# Designing a minibinder for a Pseudonocardiaceae helix-turn-helix domain protein

How can a small protein cover oily side chains when acids and bases lie right beside them? That is the problem posed by this target, a helix-turn-helix domain protein from Pseudonocardiaceae, whose helices and loops mix leucines, valines and prolines with glutamates and arginines.

Target sequence: MPHSDPEIARAVEEFALSLRRARREAGEPSLRELAHRTRPRGSISTFQRAFAGSALPSWDTVDALLRAGLGQPAGQVDAVWRPRWIVVKDLLSPLGGSATSGRSAPVLSLAAATGRRWSA

Starting binder, with 68 residues and three helices: MTEEDVREIFRFVIRLLRRARSARVYRRLLRQARSFYEHFAEAFRRERGREPSEEDFRRFIREVAREA

Modelled complex:
Amino acid sequence: MPHSDPEIARAVEEFALSLRRARREAGEPSLRELAHRTRPRGSISTFQRAFAGSALPSWDTVDALLRAGLGQPAGQVDAVWRPRWIVVKDLLSPLGGSATSGRSAPVLSLAAATGRRWSA
Amino acid sequence: MTEEDVREIFRFVIRLLRRARSARVYRRLLRQARSFYEHFAEAFRRERGREPSEEDFRRFIREVAREA
């Protein structure tokens, strides 16, 4: 999808918020310092856009930012951040296929917890 | 993957579910979240030594949703 979809923009914004929280927890290093730590994988402008939430960064950018920039353990990046990124990426670029299984307990529990009612 | 890691994944997913404004995006997010259930079950088995029940997962999700 080459156009911005407001629903998908919200998911990108949530991912960016998670990145900004991680930056704060790491002592809020400057964009200049992050670019230095991640060279040549990252840049000031790339990280500025990632934190602003204007677009979903490439996985390579996110990986470099978290590991080399923010000092996160590789295990946590792979276990937590990659799944978060994939969730958002799949909204942007669905892989296709219609493998729908019936409703399962996890789906029903999540639906109940969010309390959403839908009308067309 | 630890129980805390699984909690962080579901916390993020729940935030997205709450912000979704169309049924299409909401259903897609639910389908994605289903793929993480096995991570919850594996962590639960490791920590508690038994299979999680539907009530165990419901309780887990309620707790995470309260935190999200």

Every structure and binding effect described here is computed rather than measured. Each candidate is compared with its parent, the best design so far, and its mutations carry forward only if it scores above that parent.

## Candidate 1

Binder Phe36, in helix 2, rests against target Pro83 and Val87. What follows from mutating phenylalanine 36 to proline?

Prediction: The candidate scores below the parent. Proline makes no lasting target contact, and binder Gln32 loses its hydrogen bond to target Asp90. Both lost packing and a disturbed helix could contribute.

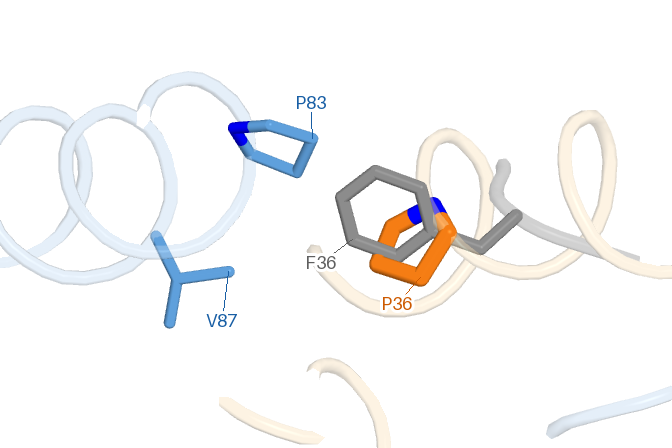
Phenylalanine 36 to proline beside target Pro83 and Val87, with the old side chain gray, the new one orange and target residues blue. Each close-up shows one of several predicted models, with close polar atoms joined by dashes; a bond that most other predictions lack is treated as absent in the text.

## Candidate 2

In the binder's first loop, Ala20 makes a backbone hydrogen bond to target Arg116. How does alanine 20 to aspartate fare?

Prediction: It scores below the parent. Aspartate keeps that bond, touches target Glu7 and forms a salt bridge with target Arg10. These apparently favorable contacts do not explain the decline.

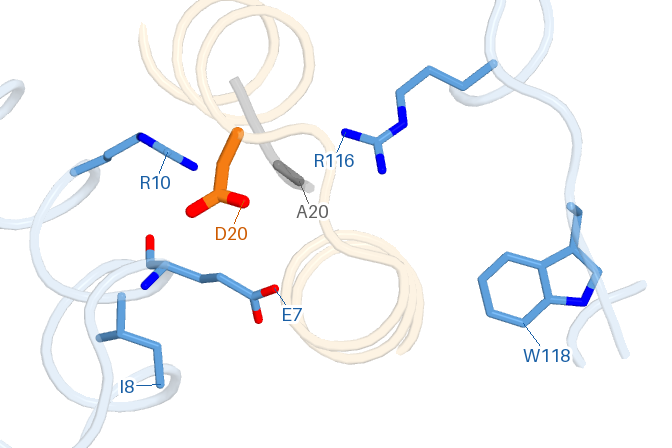
Alanine 20 to aspartate, with target Glu7, Arg10 and Arg116.

## Candidate 3

Binder Leu16, in helix 1, meets target Ala11 and Glu14; binder Arg34, in helix 2, meets target Val107. What happens with leucine 16 to alanine plus arginine 34 to glutamate?

Prediction: The pair scores far below the parent, and no reliable bound arrangement emerges. Shortening the leucine may leave a hydrophobic gap, though the charge reversal could also be responsible.

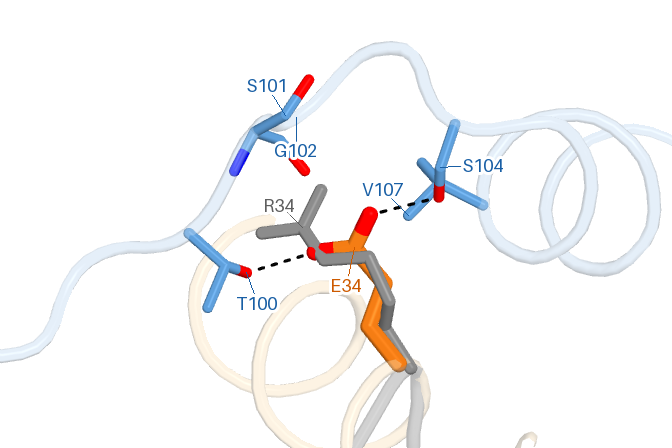
Arginine 34 to glutamate, with target Thr100, Ser104 and Val107.

## Candidate 4

Binder Arg15, in helix 1, sits near the like-charged target Arg21. The binder's loop residue Ser22 touches target Glu7 and makes a backbone hydrogen bond to it. What do arginine 15 to valine and serine 22 to aspartate do?

Prediction: The result is about level with the parent, which stays. Valine touches target Glu14, and aspartate preserves the serine's contacts. Relief of one repulsion may be offset by placing an acid beside target Glu7.

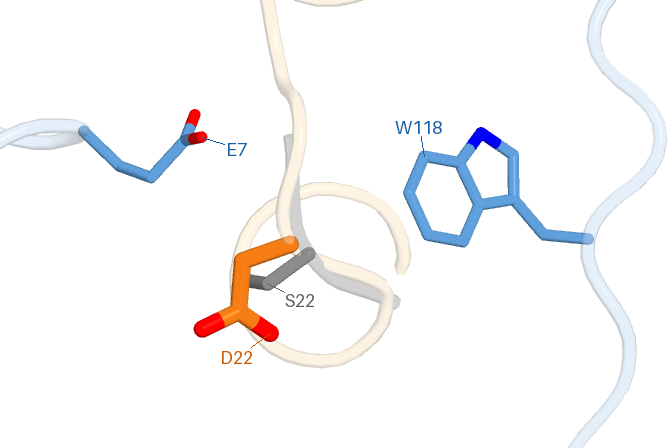
Serine 22 to aspartate, with target Glu7 and Trp118.

## Candidate 5

Binder Arg27, in helix 2, has no persistent target contact, while binder Ile61, in helix 3, lies against target Leu110. Where do arginine 27 to glutamate and isoleucine 61 to arginine leave the design?

Prediction: It scores above the parent, and both mutations carry forward. Glutamate stays clear of the target, arginine meets target Ser109, and binder Ile9 gains contact with target Val80. Arginine may suit this partly polar spot, or glutamate may balance the arginine-rich helix 2.

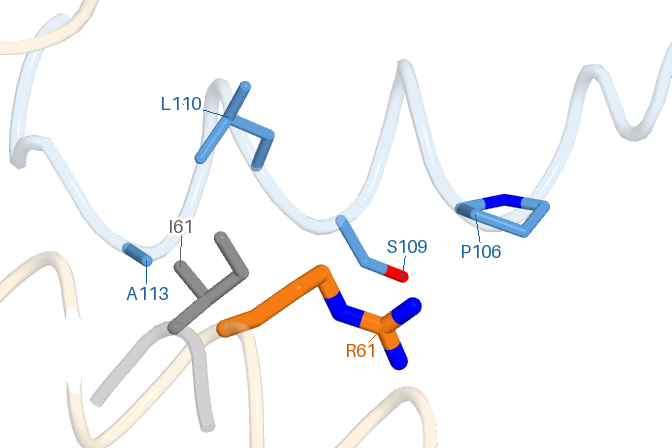
Isoleucine 61 to arginine, with target Ser109 and Leu110.

## Candidate 6

In binder helix 2, Tyr26 nestles against target Ala111, Arg116 and Trp118 and hydrogen-bonds to target Thr114; binder Arg34 grazes target Ser104. What comes of tyrosine 26 to proline with arginine 34 to lysine?

Prediction: This candidate scores far below its parent. Proline retains only target Trp118, and lysine brushes target Val107. Replacing a well-connected ring with a helix breaker is the likelier cause, although neither mutation is tested alone.

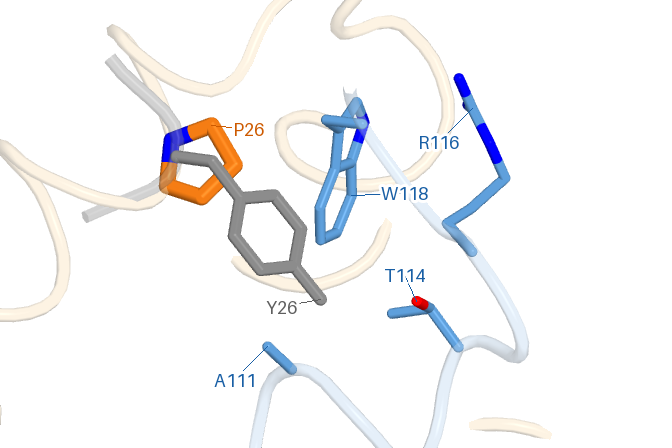
Tyrosine 26 to proline, with target Ala111, Thr114, Arg116 and Trp118.

## Candidate 7

In binder helix 1, Ile9 covers target Val80 and Pro83, while binder Phe12 sits among target Glu14, Phe15, Arg84 and Val88. How do isoleucine 9 to threonine and phenylalanine 12 to leucine compare?

Prediction: Together they score far below the parent. Threonine touches target Pro83 and Arg84, and leucine touches target Arg84 and Val87. The smaller side chains probably fill this surface less well, with leucine no longer reaching target Phe15.

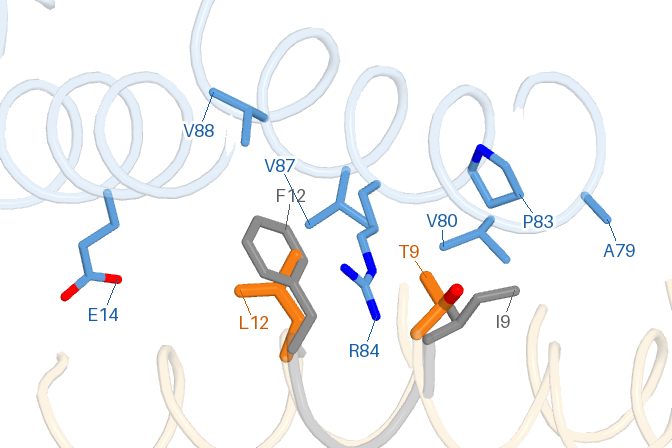
Isoleucine 9 to threonine and phenylalanine 12 to leucine, with target Val80, Pro83, Arg84 and Val87.

## Candidate 8

Binder Glu8, in helix 1, touches target Val80 and forms a salt bridge with target Arg84. The binder's loop residue Arg21 contacts target Glu7, including through a backbone hydrogen bond, and presses against target Arg10. What is the effect of glutamate 8 to leucine plus arginine 21 to serine?

Prediction: The design scores above the parent and replaces it. Leucine gives up the salt bridge but covers target Val80 and makes a backbone hydrogen bond to target Arg84. Serine hydrogen-bonds to target Glu7 and Arg10. A better hydrophobic match, less repulsion between arginines, or both may explain the gain.

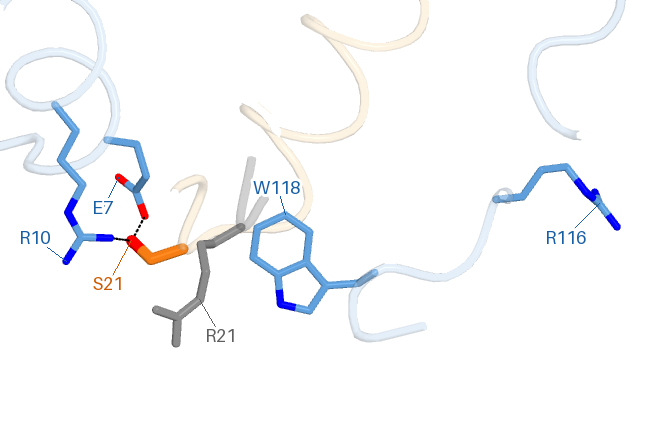
Arginine 21 to serine, with target Glu7 and Arg10.

## Candidate 9

The binder's loop residue Ala20 now skims target Glu7, Arg10 and Trp118; binder Phe57, in helix 3, leans on target Leu108. What about alanine 20 to leucine with phenylalanine 57 to valine?

Prediction: The combination scores below the parent. Leucine settles against target Glu7, but valine loses touch with the target. Lost aromatic packing or extra bulk in the loop may be the cost.

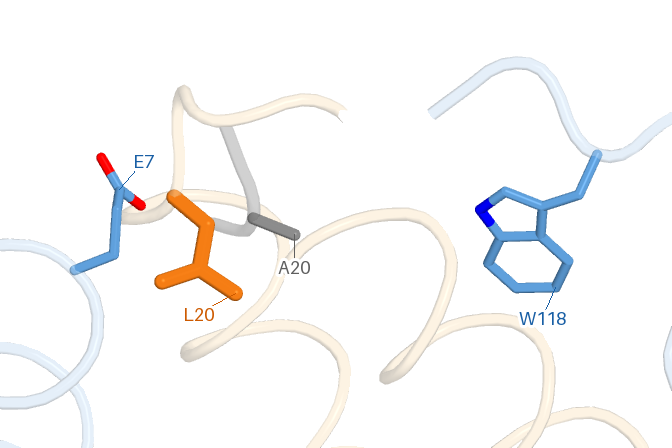
Alanine 20 to leucine, with target Glu7 and Trp118.

## Candidate 10

Binder Leu8 and Ile9, in helix 1, both cover target Val80. The former also makes a backbone hydrogen bond to target Arg84, and the latter touches target Pro83. What follows from leucine 8 to lysine and isoleucine 9 to glutamate?

Prediction: The candidate scores far below the parent and cannot be placed reliably on the target. Burying charges against valine and proline is probably costly.

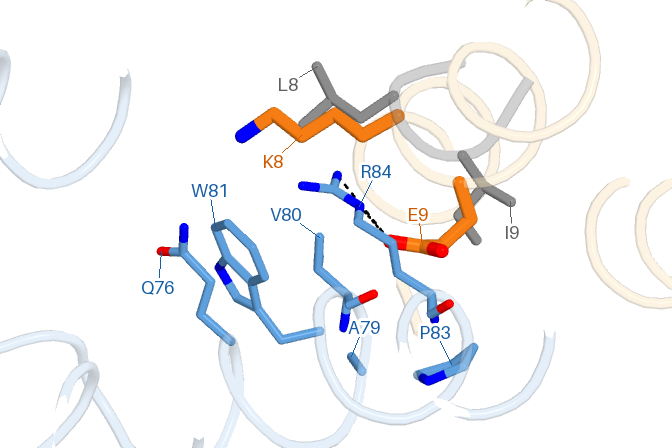
Leucine 8 to lysine and isoleucine 9 to glutamate, with target Val80, Pro83 and Arg84.

## Candidate 11

Binder Arg28, in helix 2, lies along target Leu91 and hydrogen-bonds to the backbone of target Asp90 and Leu91. Binder Phe57 touches target Leu108. How does the design respond to arginine 28 to isoleucine and phenylalanine 57 to tyrosine?

Prediction: It scores far below the parent. Isoleucine contacts target Leu91 and Pro94 without the hydrogen bonds, and tyrosine finds no stable partner. Either loss could matter.

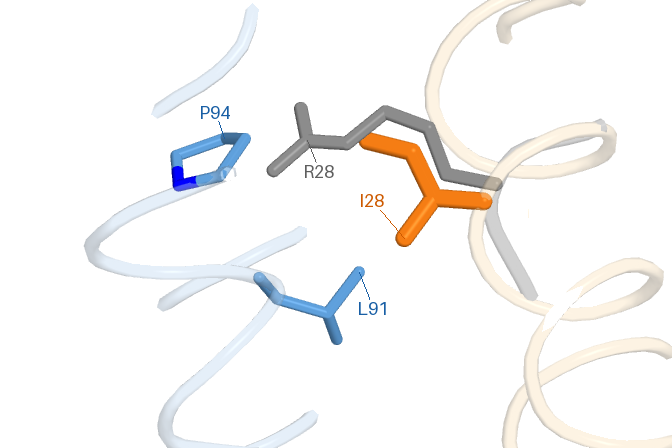
Arginine 28 to isoleucine beside target Leu91 and Pro94, with the old binder laid onto the new pose.

## Candidate 12

Binder Leu8 contacts target Val80 and Arg84 from helix 1, while binder Arg34 now meets target Pro106 from helix 2. What happens with leucine 8 to phenylalanine and arginine 34 to tyrosine?

Prediction: This pair scores far below the parent, with no dependable model of the complex. One or both rings may fit poorly, but there are no contacts to confirm this.

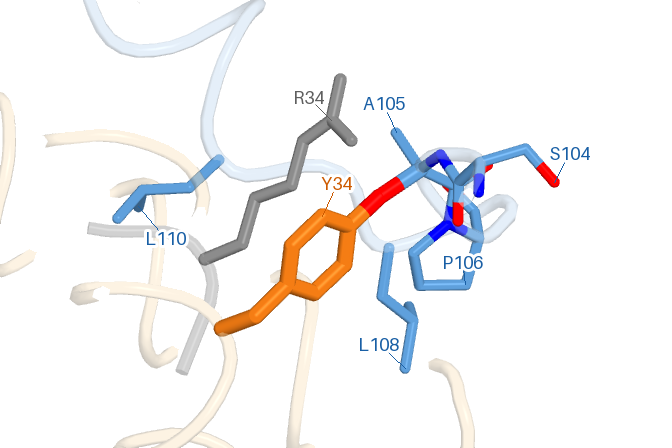
Arginine 34 to tyrosine, with target Pro106, Leu108 and Leu110.

## Candidate 13

Binder Glu38, in helix 2, has no regular target partner; binder Phe57, in helix 3, has target Leu108. What do glutamate 38 to lysine and phenylalanine 57 to aspartate bring?

Prediction: The result scores below the parent. Neither new residue holds a target contact. As with valine and tyrosine at position 57, losing target Leu108 is a plausible cause, though each comes with another mutation.

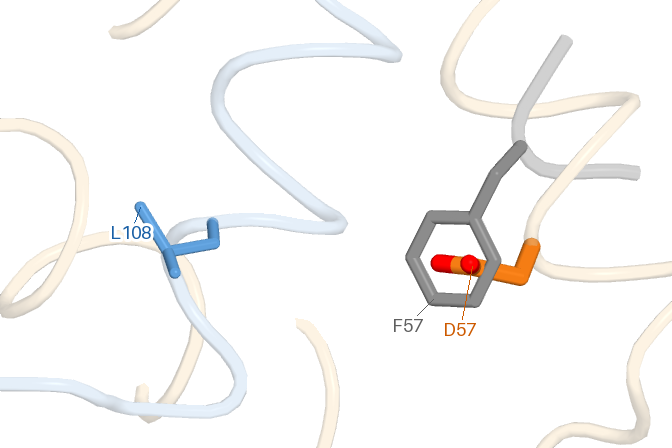
Phenylalanine 57 to aspartate, with target Leu108.

## Candidate 14

Binder Phe36 still covers target Pro83 and Val87 from helix 2. How does phenylalanine 36 to leucine fare?

Prediction: Leucine scores below the parent and makes no sustained target contact. Since this helix-friendly residue loses the packing just as proline does, the ring's reach appears to matter.

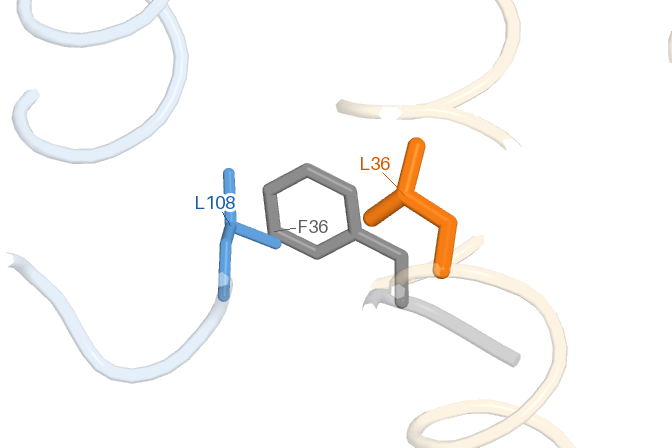
Phenylalanine 36 to leucine, with target Leu108 drawn and the old binder laid onto the new pose.

## Candidate 15

Binder Ser35, in helix 2, has no consistent contact with the target. What is expected of serine 35 to methionine?

Prediction: The mutant scores below the parent. Methionine finds no partner either, and other contacts slip, including binder Arg28's hydrogen bond to target Asp90. The effect may be indirect.

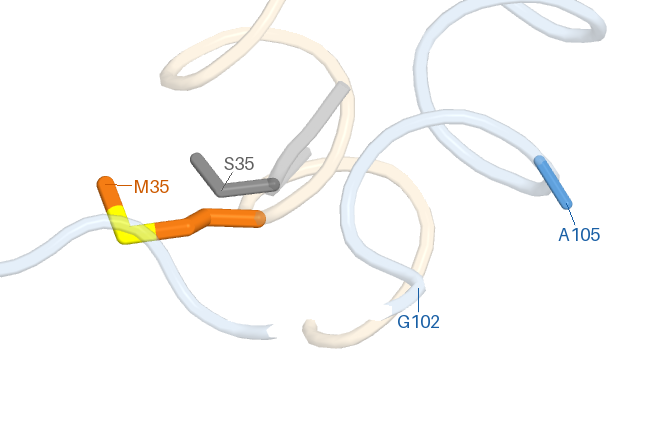
Serine 35 to methionine, with target Gly102 and Ala105.

## Candidate 16

Binder Leu16, in helix 1, sits against target Ala11 and Glu14, while binder Glu38, in helix 2, lacks a steady partner. Where do leucine 16 to glutamine and glutamate 38 to isoleucine lead?

Prediction: The design scores far below the parent, and its placement is uncertain. This echoes the candidate with alanine at position 16, suggesting a need for a sizable hydrophobic side chain, although neither candidate isolates that position.

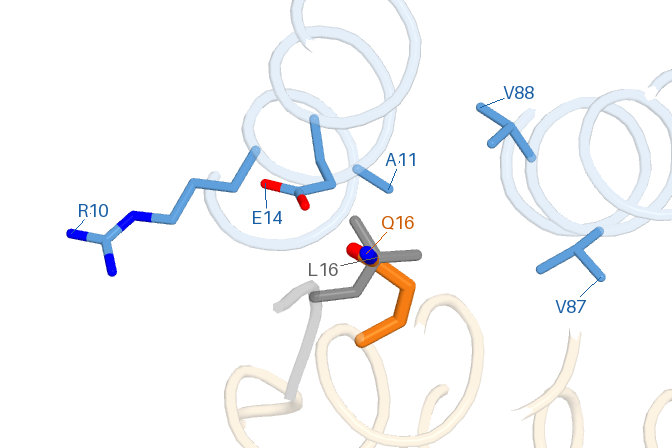
Leucine 16 to glutamine, with target Ala11, Glu14, Val87 and Val88.

## Candidate 17

At the end of helix 1, binder Arg19 forms salt bridges with target Glu13 and Glu14. It also lies against the like-charged target Arg10 and makes a backbone hydrogen bond to it. What does arginine 19 to serine do?

Prediction: Serine scores above the parent and is kept. It only grazes target Arg10, Glu14 and Arg116. Binder Ile14 gains packing with target Leu110, and binder Arg24 forms a salt bridge with target Glu7, which loses some loop contacts. Reduced repulsion and these adjustments may outweigh the lost salt bridges.

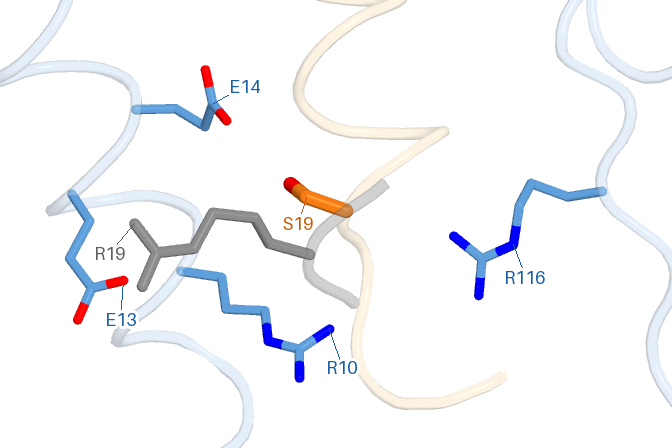
Arginine 19 to serine, with target Arg10, Glu13, Glu14 and Arg116.

## What this target wants from a binder

Candidate 17 is the best design, scoring far above the start with a confidently predicted interface. It carries glutamate 8 to leucine, arginine 19 to serine, arginine 21 to serine, arginine 27 to glutamate and isoleucine 61 to arginine.

Final sequence: MTEEDVRLIFRFVIRLLRSASSARVYERLLRQARSFYEHFAEAFRRERGREPSEEDFRRFRREVAREA

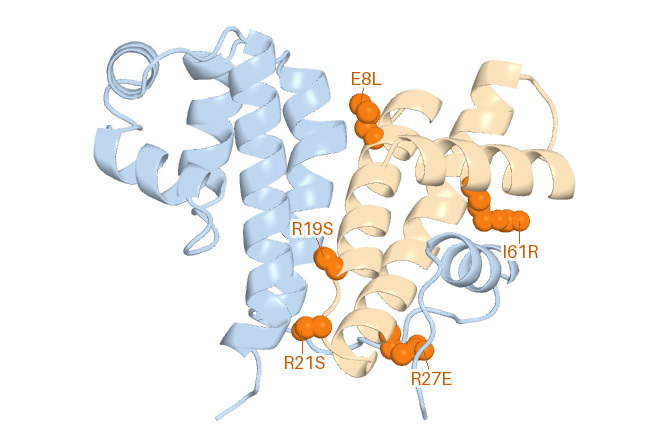
The final complex, with the target pale blue, the binder pale orange and side chains that differ from the start as orange spheres.

The predictions favor a hydrophobic face on binder helix 1: Leu8 and Ile9 over target Val80, binder Phe12 between target Phe15 and Val88, and binder Leu16 against target Ala11. On helix 2, they favor binder Phe36 reaching target Pro83 and Val87, and binder Tyr26 and Arg28 combining packing with hydrogen bonds. Among these positions, only 36 is tested alone.

Near target Arg10, small polar residues are preferred to arginine at binder position 19 and probably 21, while alanine suits position 20. Binder Glu27 and Arg61 are favored as a pair, and binder Ser35 and Phe57 appear worth keeping despite lacking steady contacts in the final model.

The predictions argue against prolines in helix 2, charging positions 8 and 9 together, and shrinking the hydrophobic anchors. A salt bridge alone is a poor guide: a design can gain one and score below its parent, or lose one and score above it.